Client: A tyrosine leading into a proline-rich stretch marks this site on an Asp23/Gls24 family envelope stress response protein from Microbispora.

The target is: MSLPAERGTTTISERALTKIVERVVGEEEHVTEPPHVSASLSGMVAAVRCDVTIRYPSPVPRVADEIRERVRRRVRELTGVAVENVDIEVVGLVPEQRSGDERRRRPV

The starting minibinder is: QYKNFVKLYVRLRASDSEEKRKKGKALLAYNKKAAESDSELKAIEIAEKVIKDKSKYKSVEDMIKKAIELLNQ

Consultant: Every structure and outcome here is computed, so each verdict rests on a prediction rather than a measurement.

Client: The binder's Lys23 rests against target Tyr56 and hydrogen bonds to the backbone of target Leu93. Does isoleucine in its place strengthen the predicted hold?

Consultant: No, predicted binding stays roughly where it was. Isoleucine keeps the Tyr56 contact without the hydrogen bond, suggesting that bond is dispensable here. The start remains our reference for comparison.

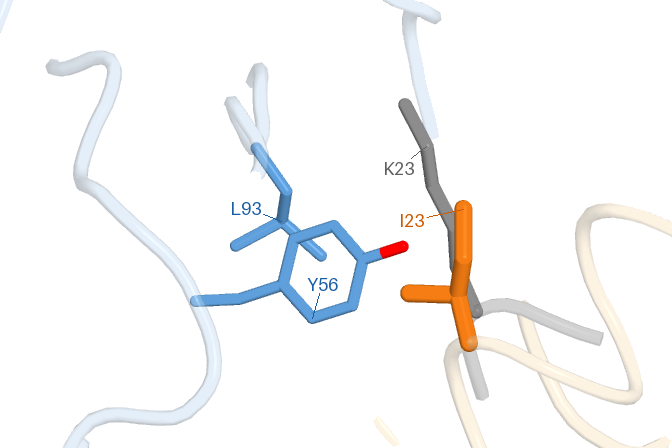
Isoleucine in place of Lys23 near target Tyr56 and Leu93, with the old side chain gray, the new one orange and target residues blue. Here and below, any dashes link polar atoms that lie close in one sampled model; the description keeps to bonds found in a majority of the models.

Client: Binder Ala26 only grazes target Tyr56. Does glycine there make the modelled binder stickier?

Consultant: Yes, it is predicted to be far stickier, and becomes the reference. Glycine also just grazes Tyr56, but binder Lys23 gains a backbone hydrogen bond to that tyrosine, binder Leu27 packs against it, and binder Glu40 meets target Pro61. The helices may settle differently against the target.

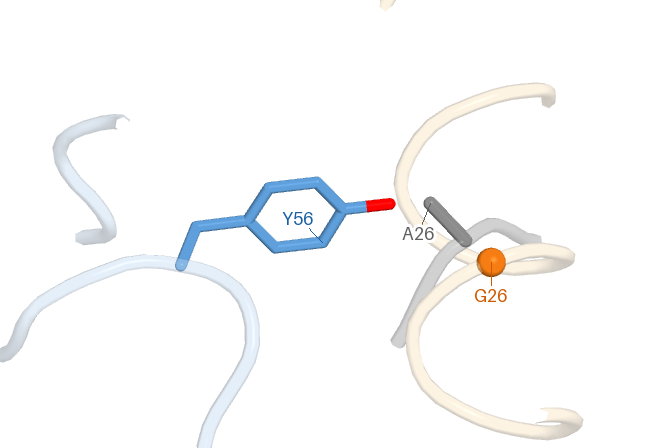
Glycine in place of Ala26, beside target Tyr56.

Client: Binder Tyr30 lies across the target's Pro57, Ser58 and Pro59. How does isoleucine in its place alter predicted recognition?

Consultant: Predicted recognition worsens sharply, and the binder has no reliable placement. A broad aromatic ring probably covers the prolines better than a branched chain can.

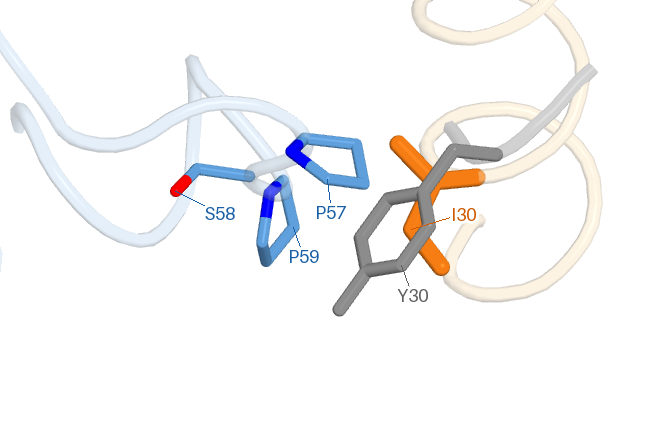
Isoleucine in place of Tyr30, with target Pro57, Ser58 and Pro59.

Client: Judge the mutant with phenylalanine in place of Gln1, tyrosine in place of Asn4 and methionine in place of Tyr30. On the target, Gln1 brushes Asp65 and Arg68, Asn4 touches Ala64 and hydrogen bonds to Arg68 and the Ile88 backbone, and Tyr30 covers the proline loop. Does predicted binding drop?

Consultant: Yes, it drops steeply in the prediction, leaving no trustworthy pose. Losing Tyr30 could be enough, but the three effects cannot be separated.

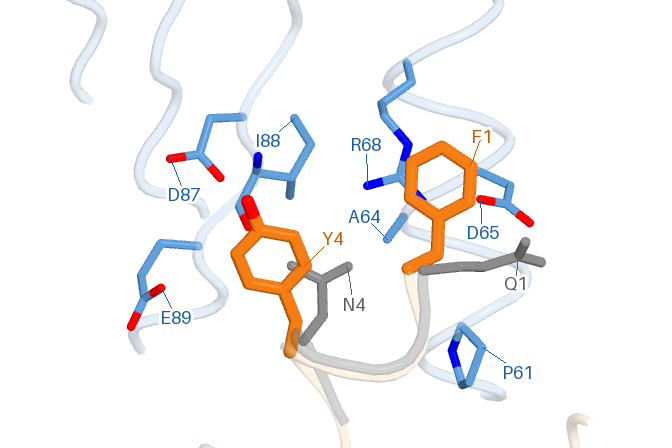
Tyrosine in place of Asn4 and phenylalanine in place of Gln1, laid onto the earlier pose near target Ala64, Asp65, Arg68 and Ile88.

Client: Ile51, in the binder's third helix, has no steady target contact. Does valine there weaken or strengthen the computed association?

Consultant: It strengthens the computed association, and this mutant becomes the reference. Valine makes no steady contact either, while binder Lys23 trades packing against target Leu93 for a hydrogen bond to its backbone. The effect is presumably indirect, and the contacts don't settle its cause.

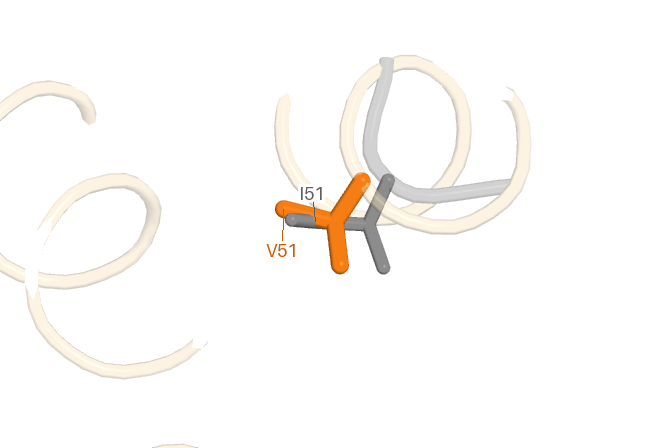
Valine in place of Ile51, with no target residue close enough to draw.

Client: Binder Arg11 forms a salt bridge with target Glu89. Is predicted binding tighter or looser with lysine there?

Consultant: Neither, really, in the prediction. Lysine keeps the bridge, so either positive side chain seems to serve. Binder Lys3 also pairs with target Asp87, without evident benefit. The reference keeps arginine.

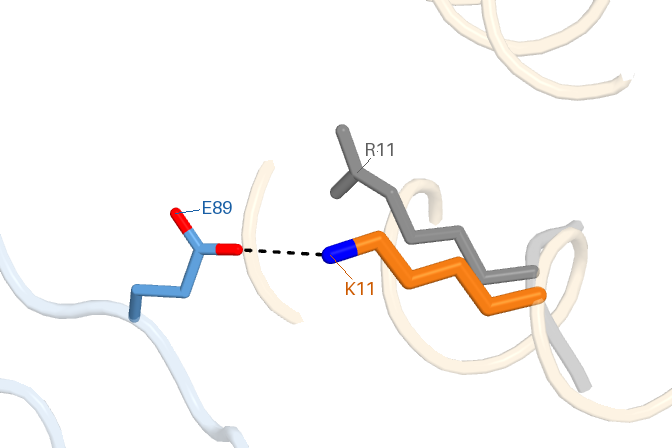
Lysine in place of Arg11, beside target Glu89.

Client: Take aspartate in place of Asn4, leucine in place of Phe5 and asparagine in place of Ala34. On the target, Asn4 meets Ala64, Arg68 and Ile88, Phe5 presses on Val60 and Pro61, and Ala34 skims Pro59. Do these strengthen the predicted hold?

Consultant: Yes, they strengthen predicted binding, and all three enter the reference. Asp4 forms a salt bridge with Arg68, though it loses the Ile88 hydrogen bond and sits near the target's negative Asp65. Leu5 keeps both packing partners. Target Arg62 gains a backbone hydrogen bond with Asn34 and a salt bridge with binder Glu40. Better charge pairing is plausible, but no single change can take the credit.

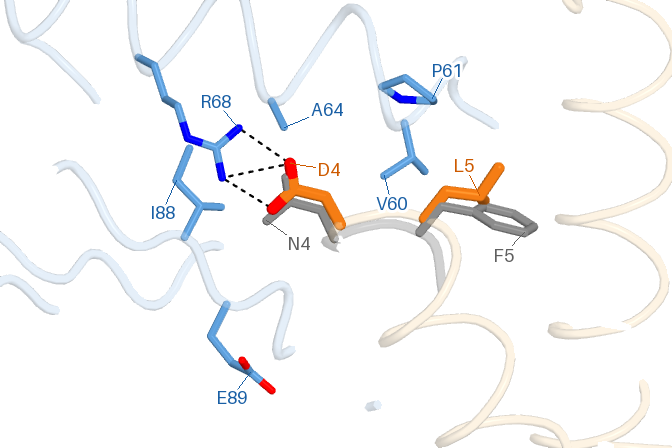
Aspartate in place of Asn4 and leucine in place of Phe5, with target Val60, Pro61, Ala64 and Arg68.

Client: Consider serine in place of Glu19, glutamine in place of Lys20 and arginine in place of Gly26. The first two positions lack steady target contacts, and Gly26 grazes target Tyr56. Is the modelled binder stickier?

Consultant: No, it is predicted to be about equally sticky, so the reference stands. Arg26 lies against Tyr56, while binder Lys23 loses its backbone hydrogen bond there. Gains and losses may cancel, and position 26 apparently has room for a long side chain.

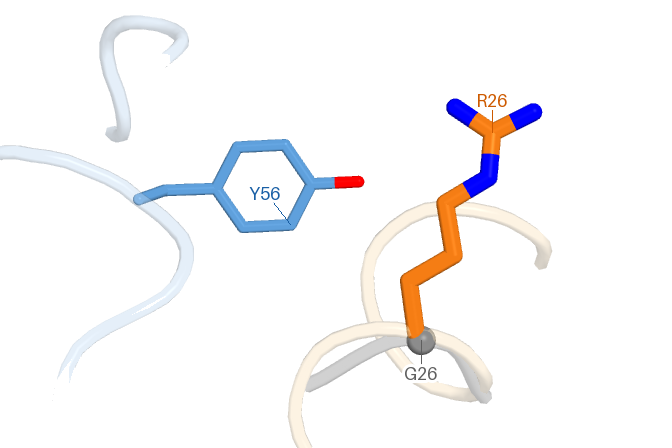
Arginine in place of Gly26, beside target Tyr56.

Client: Now take serine in place of Arg11, leucine in place of Glu19 and tryptophan in place of Leu27. Arg11 pairs with target Glu89, Glu19 has no steady target partner, and Leu27 touches target Tyr56 and Val60. How does predicted recognition respond?

Consultant: It worsens greatly, with no convincing pose predicted. Serine cannot make the salt bridge and tryptophan may crowd the interface, so either could be responsible.

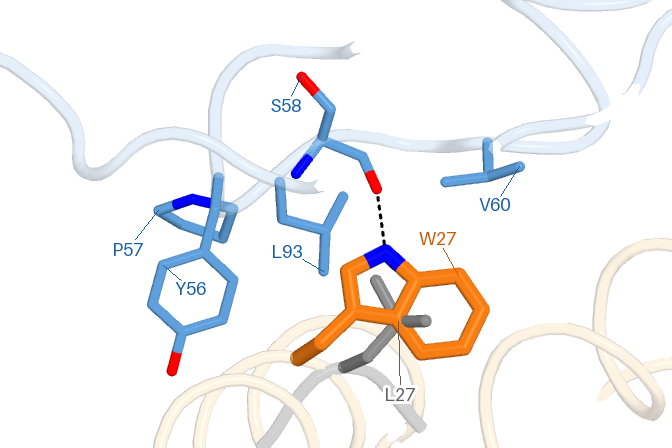
Tryptophan in place of Leu27, with target Tyr56, Val60 and Leu93.

Client: Binder Leu5 sits against target Val60 and Pro61. Judge tyrosine in its place: does predicted binding drop?

Consultant: No, predicted binding holds steady, and the reference keeps leucine. Tyrosine touches the same pair, as phenylalanine does, so this patch seems to accept aromatic and aliphatic side chains alike.

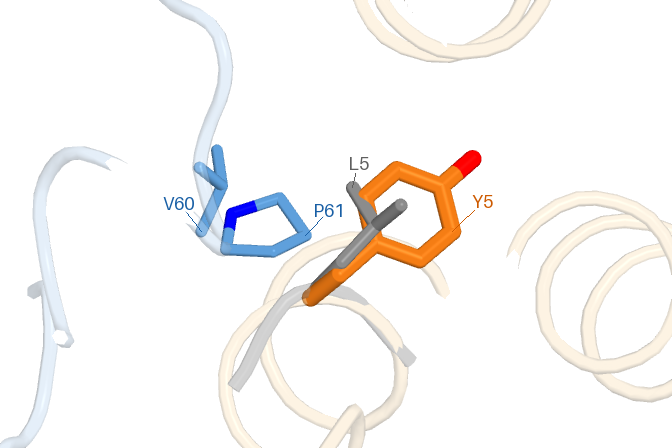
Tyrosine in place of Leu5, with target Val60 and Pro61.

Client: Consider isoleucine in place of Leu8, arginine in place of Tyr30 and aspartate in place of Glu40. On the target, Leu8 contacts Val90 and Leu93, Tyr30 covers the proline loop, and Glu40 pairs with Arg62. Does the computed association weaken or strengthen?

Consultant: The computed association weakens severely, and the binder's placement becomes uncertain. Losing Tyr30 is again a likely contributor, though altered branching at 8 or a shorter acid at 40 could add to it.

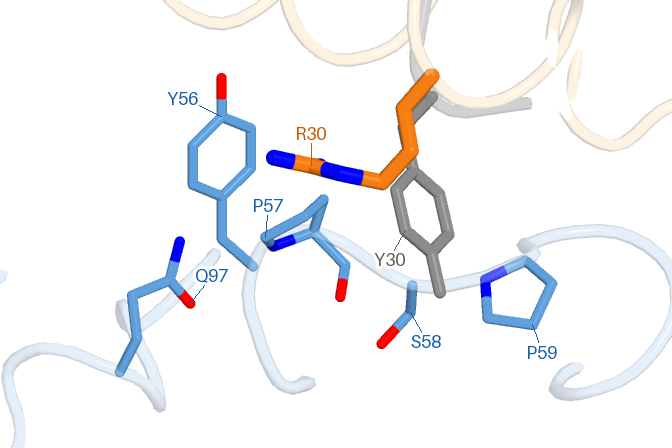
Arginine in place of Tyr30, laid onto the earlier pose near target Tyr56, Pro57, Ser58 and Pro59.

Client: Take methionine in place of Asp4, leucine in place of Tyr30 and isoleucine in place of Asn31. On the target, Asp4 meets Ala64 and Arg68, Tyr30 covers the loop, and Asn31 touches Pro59 and hydrogen bonds to the Ser58 and Val60 backbone. Tighter or looser in the prediction?

Consultant: Much looser, as modelled, and the pose shifts. Met4 contacts target Ala64, Ile88 and Val90, while Leu30 and Ile31 both land on target Tyr56. These greasy contacts apparently cannot replace the ring, salt bridge and hydrogen bonds lost together.

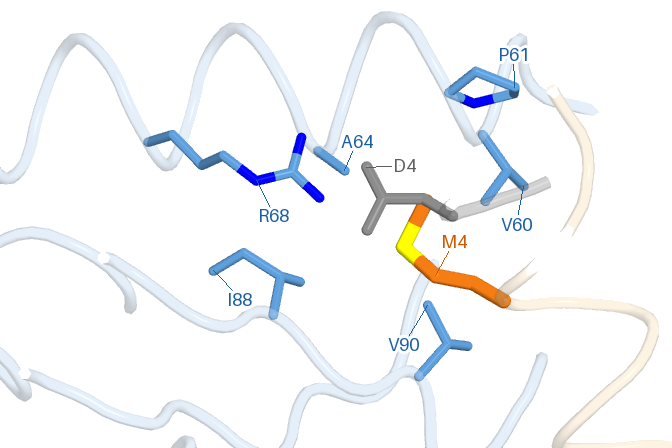
Methionine in place of Asp4, with target Ala64, Arg68, Ile88 and Val90.

Client: Binder Leu12 hardly reaches target Leu93. Does isoleucine there strengthen the predicted hold?

Consultant: No, predicted binding gets far weaker. Isoleucine also hardly reaches Leu93, and binder Leu8 loses its contact with that residue. Branching near the backbone may disturb the first helix, but the contacts don't explain so large a loss.

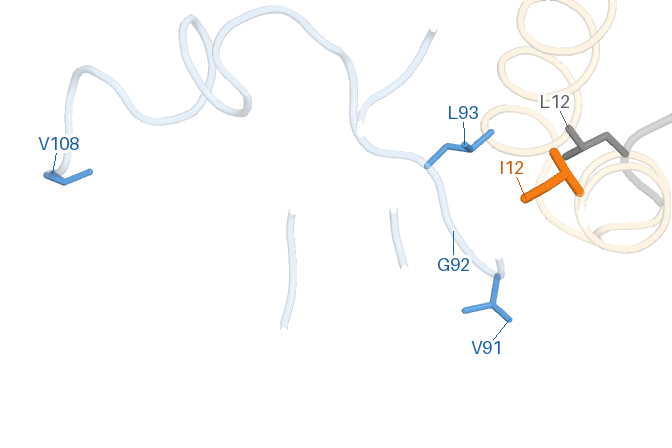
Isoleucine in place of Leu12, with target Val91, Gly92 and Leu93.

Client: Does valine in place of Tyr30, which spans target Pro57, Ser58 and Pro59, make the modelled binder stickier?

Consultant: No, it is predicted to be far less sticky. Valine reaches only Pro57, and binder Asn31 stops packing against Pro59. This supports the idea that the loop needs a broad, flat partner.

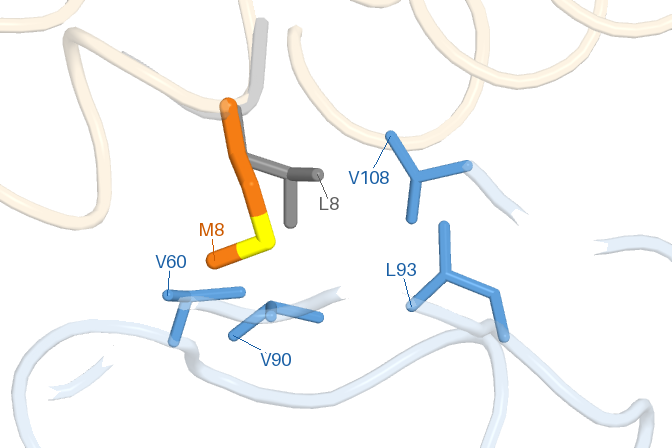
Methionine in place of Leu8, laid onto the earlier pose near target Val60, Val90 and Leu93.

Client: Set that valine beside another mutant, with isoleucine in place of Tyr2, methionine in place of Leu8 and leucine in place of Tyr30. On the target, Tyr2 touches Pro61, Leu8 meets Val90 and Leu93, and Tyr30 covers the loop. How does predicted recognition fare?

Consultant: Predicted recognition is again far worse than the reference, this time without a dependable pose. The three changes cannot be separated, but valine at 30 alone suggests that losing the ring could suffice. Neither mutant is kept.

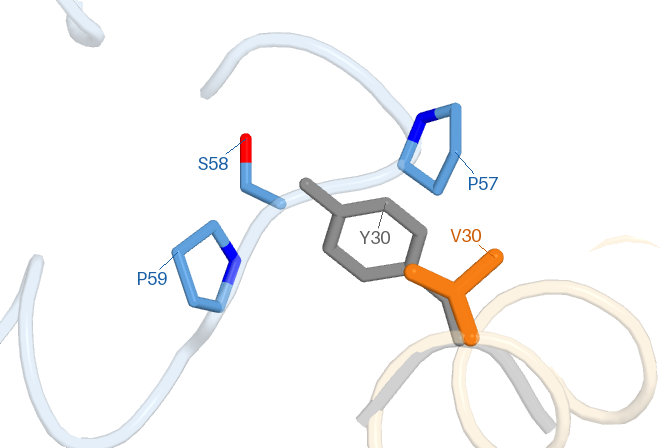
Valine in place of Tyr30, with target Pro57, Ser58 and Pro59.

Client: Judge valine in place of Leu8, which touches target Val90 and Leu93. Does predicted binding drop?

Consultant: No, it holds steady in the prediction. Valine keeps Val90 and gives up Leu93, so a smaller nonpolar side chain seems sufficient. The reference is unchanged.

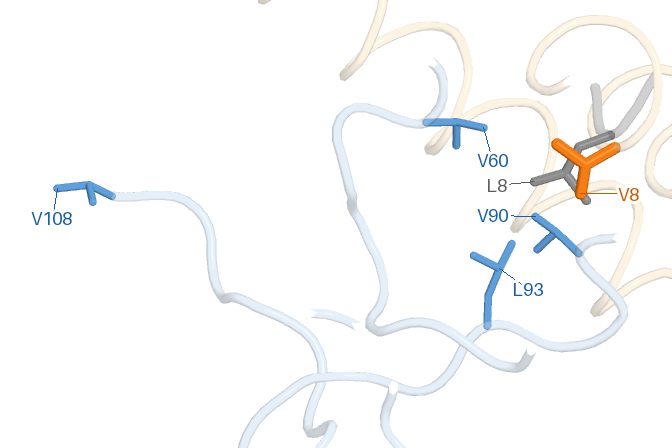
Valine in place of Leu8, with target Val60, Val90 and Leu93.

Client: Binder Lys20 makes no lasting target contact. Does aspartate there weaken or strengthen the computed association?

Consultant: It is predicted to do neither, so lysine stays. Aspartate has no steady partner either, which probably explains why reversing the charge matters little.

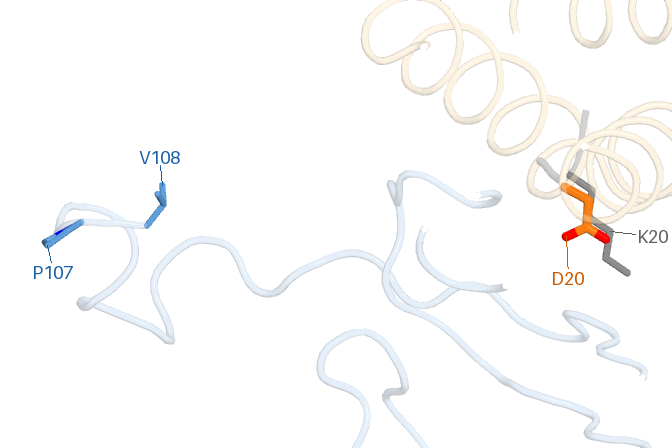
Aspartate in place of Lys20, with target Pro107 and Val108.

Client: Is predicted binding tighter or looser with glutamate in place of Leu8, the partner of target Val90 and Leu93?

Consultant: Far looser in the prediction, with no credible pose. Burying a charge against this nonpolar patch probably costs too much, since glutamate must shed water to fit.

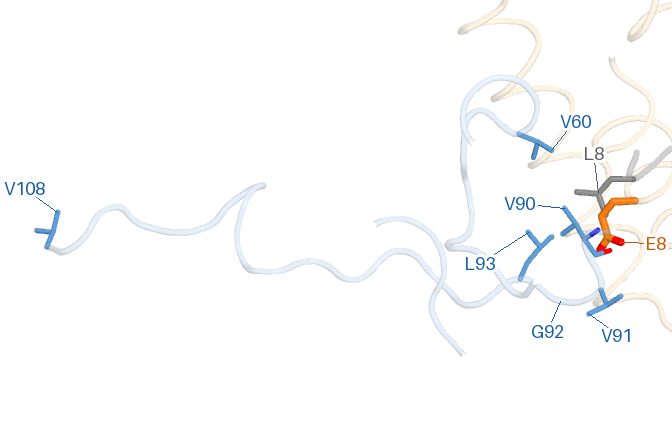
Glutamate in place of Leu8, with target Val60, Val90 and Leu93.

Client: Take asparagine in place of Tyr2, alanine in place of Gly26 and valine in place of Leu27. On the target, Tyr2 rests on Pro61, Gly26 grazes Tyr56, and Leu27 touches Tyr56 and Val60. Do these strengthen the predicted hold?

Consultant: No, predicted binding stays about level, and the reference stands. Asn2 only brushes Pro61, Ala26 skims target Tyr56 and Pro57, and Val27 keeps just Tyr56. Binder Gln1 gains backbone hydrogen bonds with target Pro61 and Asp65, which may compensate. Glycine's advantage at 26 seems to depend on context.

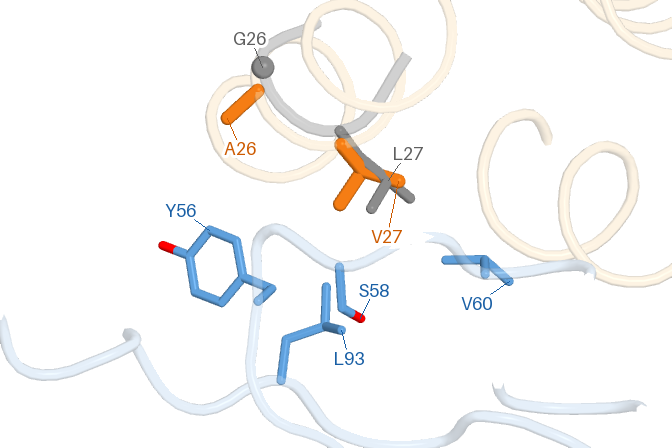
Valine in place of Leu27 and alanine in place of Gly26, with target Tyr56, Ser58, Val60 and Leu93.

Client: Which design comes out best overall?

Consultant: The one carrying Asp4, Leu5, Gly26, Asn34 and Val51. It is predicted to bind far better than the start, with a confidently modelled interface.

Its sequence is: QYKDLVKLYVRLRASDSEEKRKKGKGLLAYNKKNAESDSELKAIEIAEKVVKDKSKYKSVEDMIKKAIELLNQ

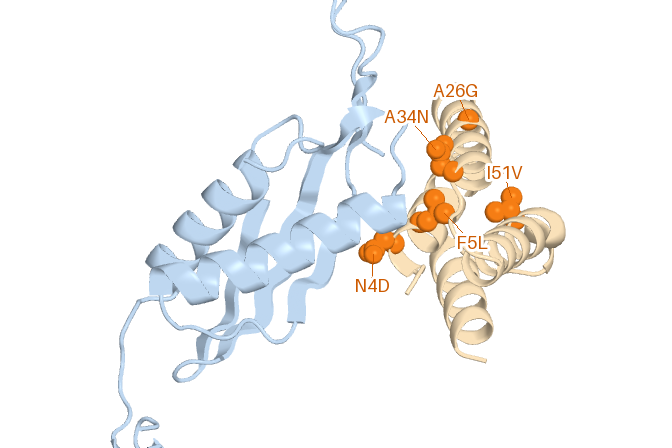
The whole final complex, with the target pale blue, the binder pale orange and side chains that differ from the start as orange spheres.

Client: What does this target want from a binder?

Consultant: Above all, the predictions favor binder Tyr30 across target Pro57 to Pro59, since every mutant replacing it fares far worse. Beside it, binder Asn31 hydrogen bonds to the target backbone, though its contribution is never isolated. They also favor nonpolar packing: leucine or an aromatic ring at binder position 5 for target Val60 and Pro61, leucine or valine at 8 for target Val90, and a moderately sized side chain at 27 for target Tyr56.

Around that core, the favored design pairs charges, with binder Asp4 facing target Arg68, binder Glu36 and Glu40 facing target Arg62, and positive residues at 7 and 11 facing target Glu89. Binder Gly26 and Val51 each improve predicted binding, apparently indirectly. The predictions argue against glutamate at 8, isoleucine at 12 and losing the ring at 30, and, less certainly, against tryptophan at 27 or removing the charge at 11.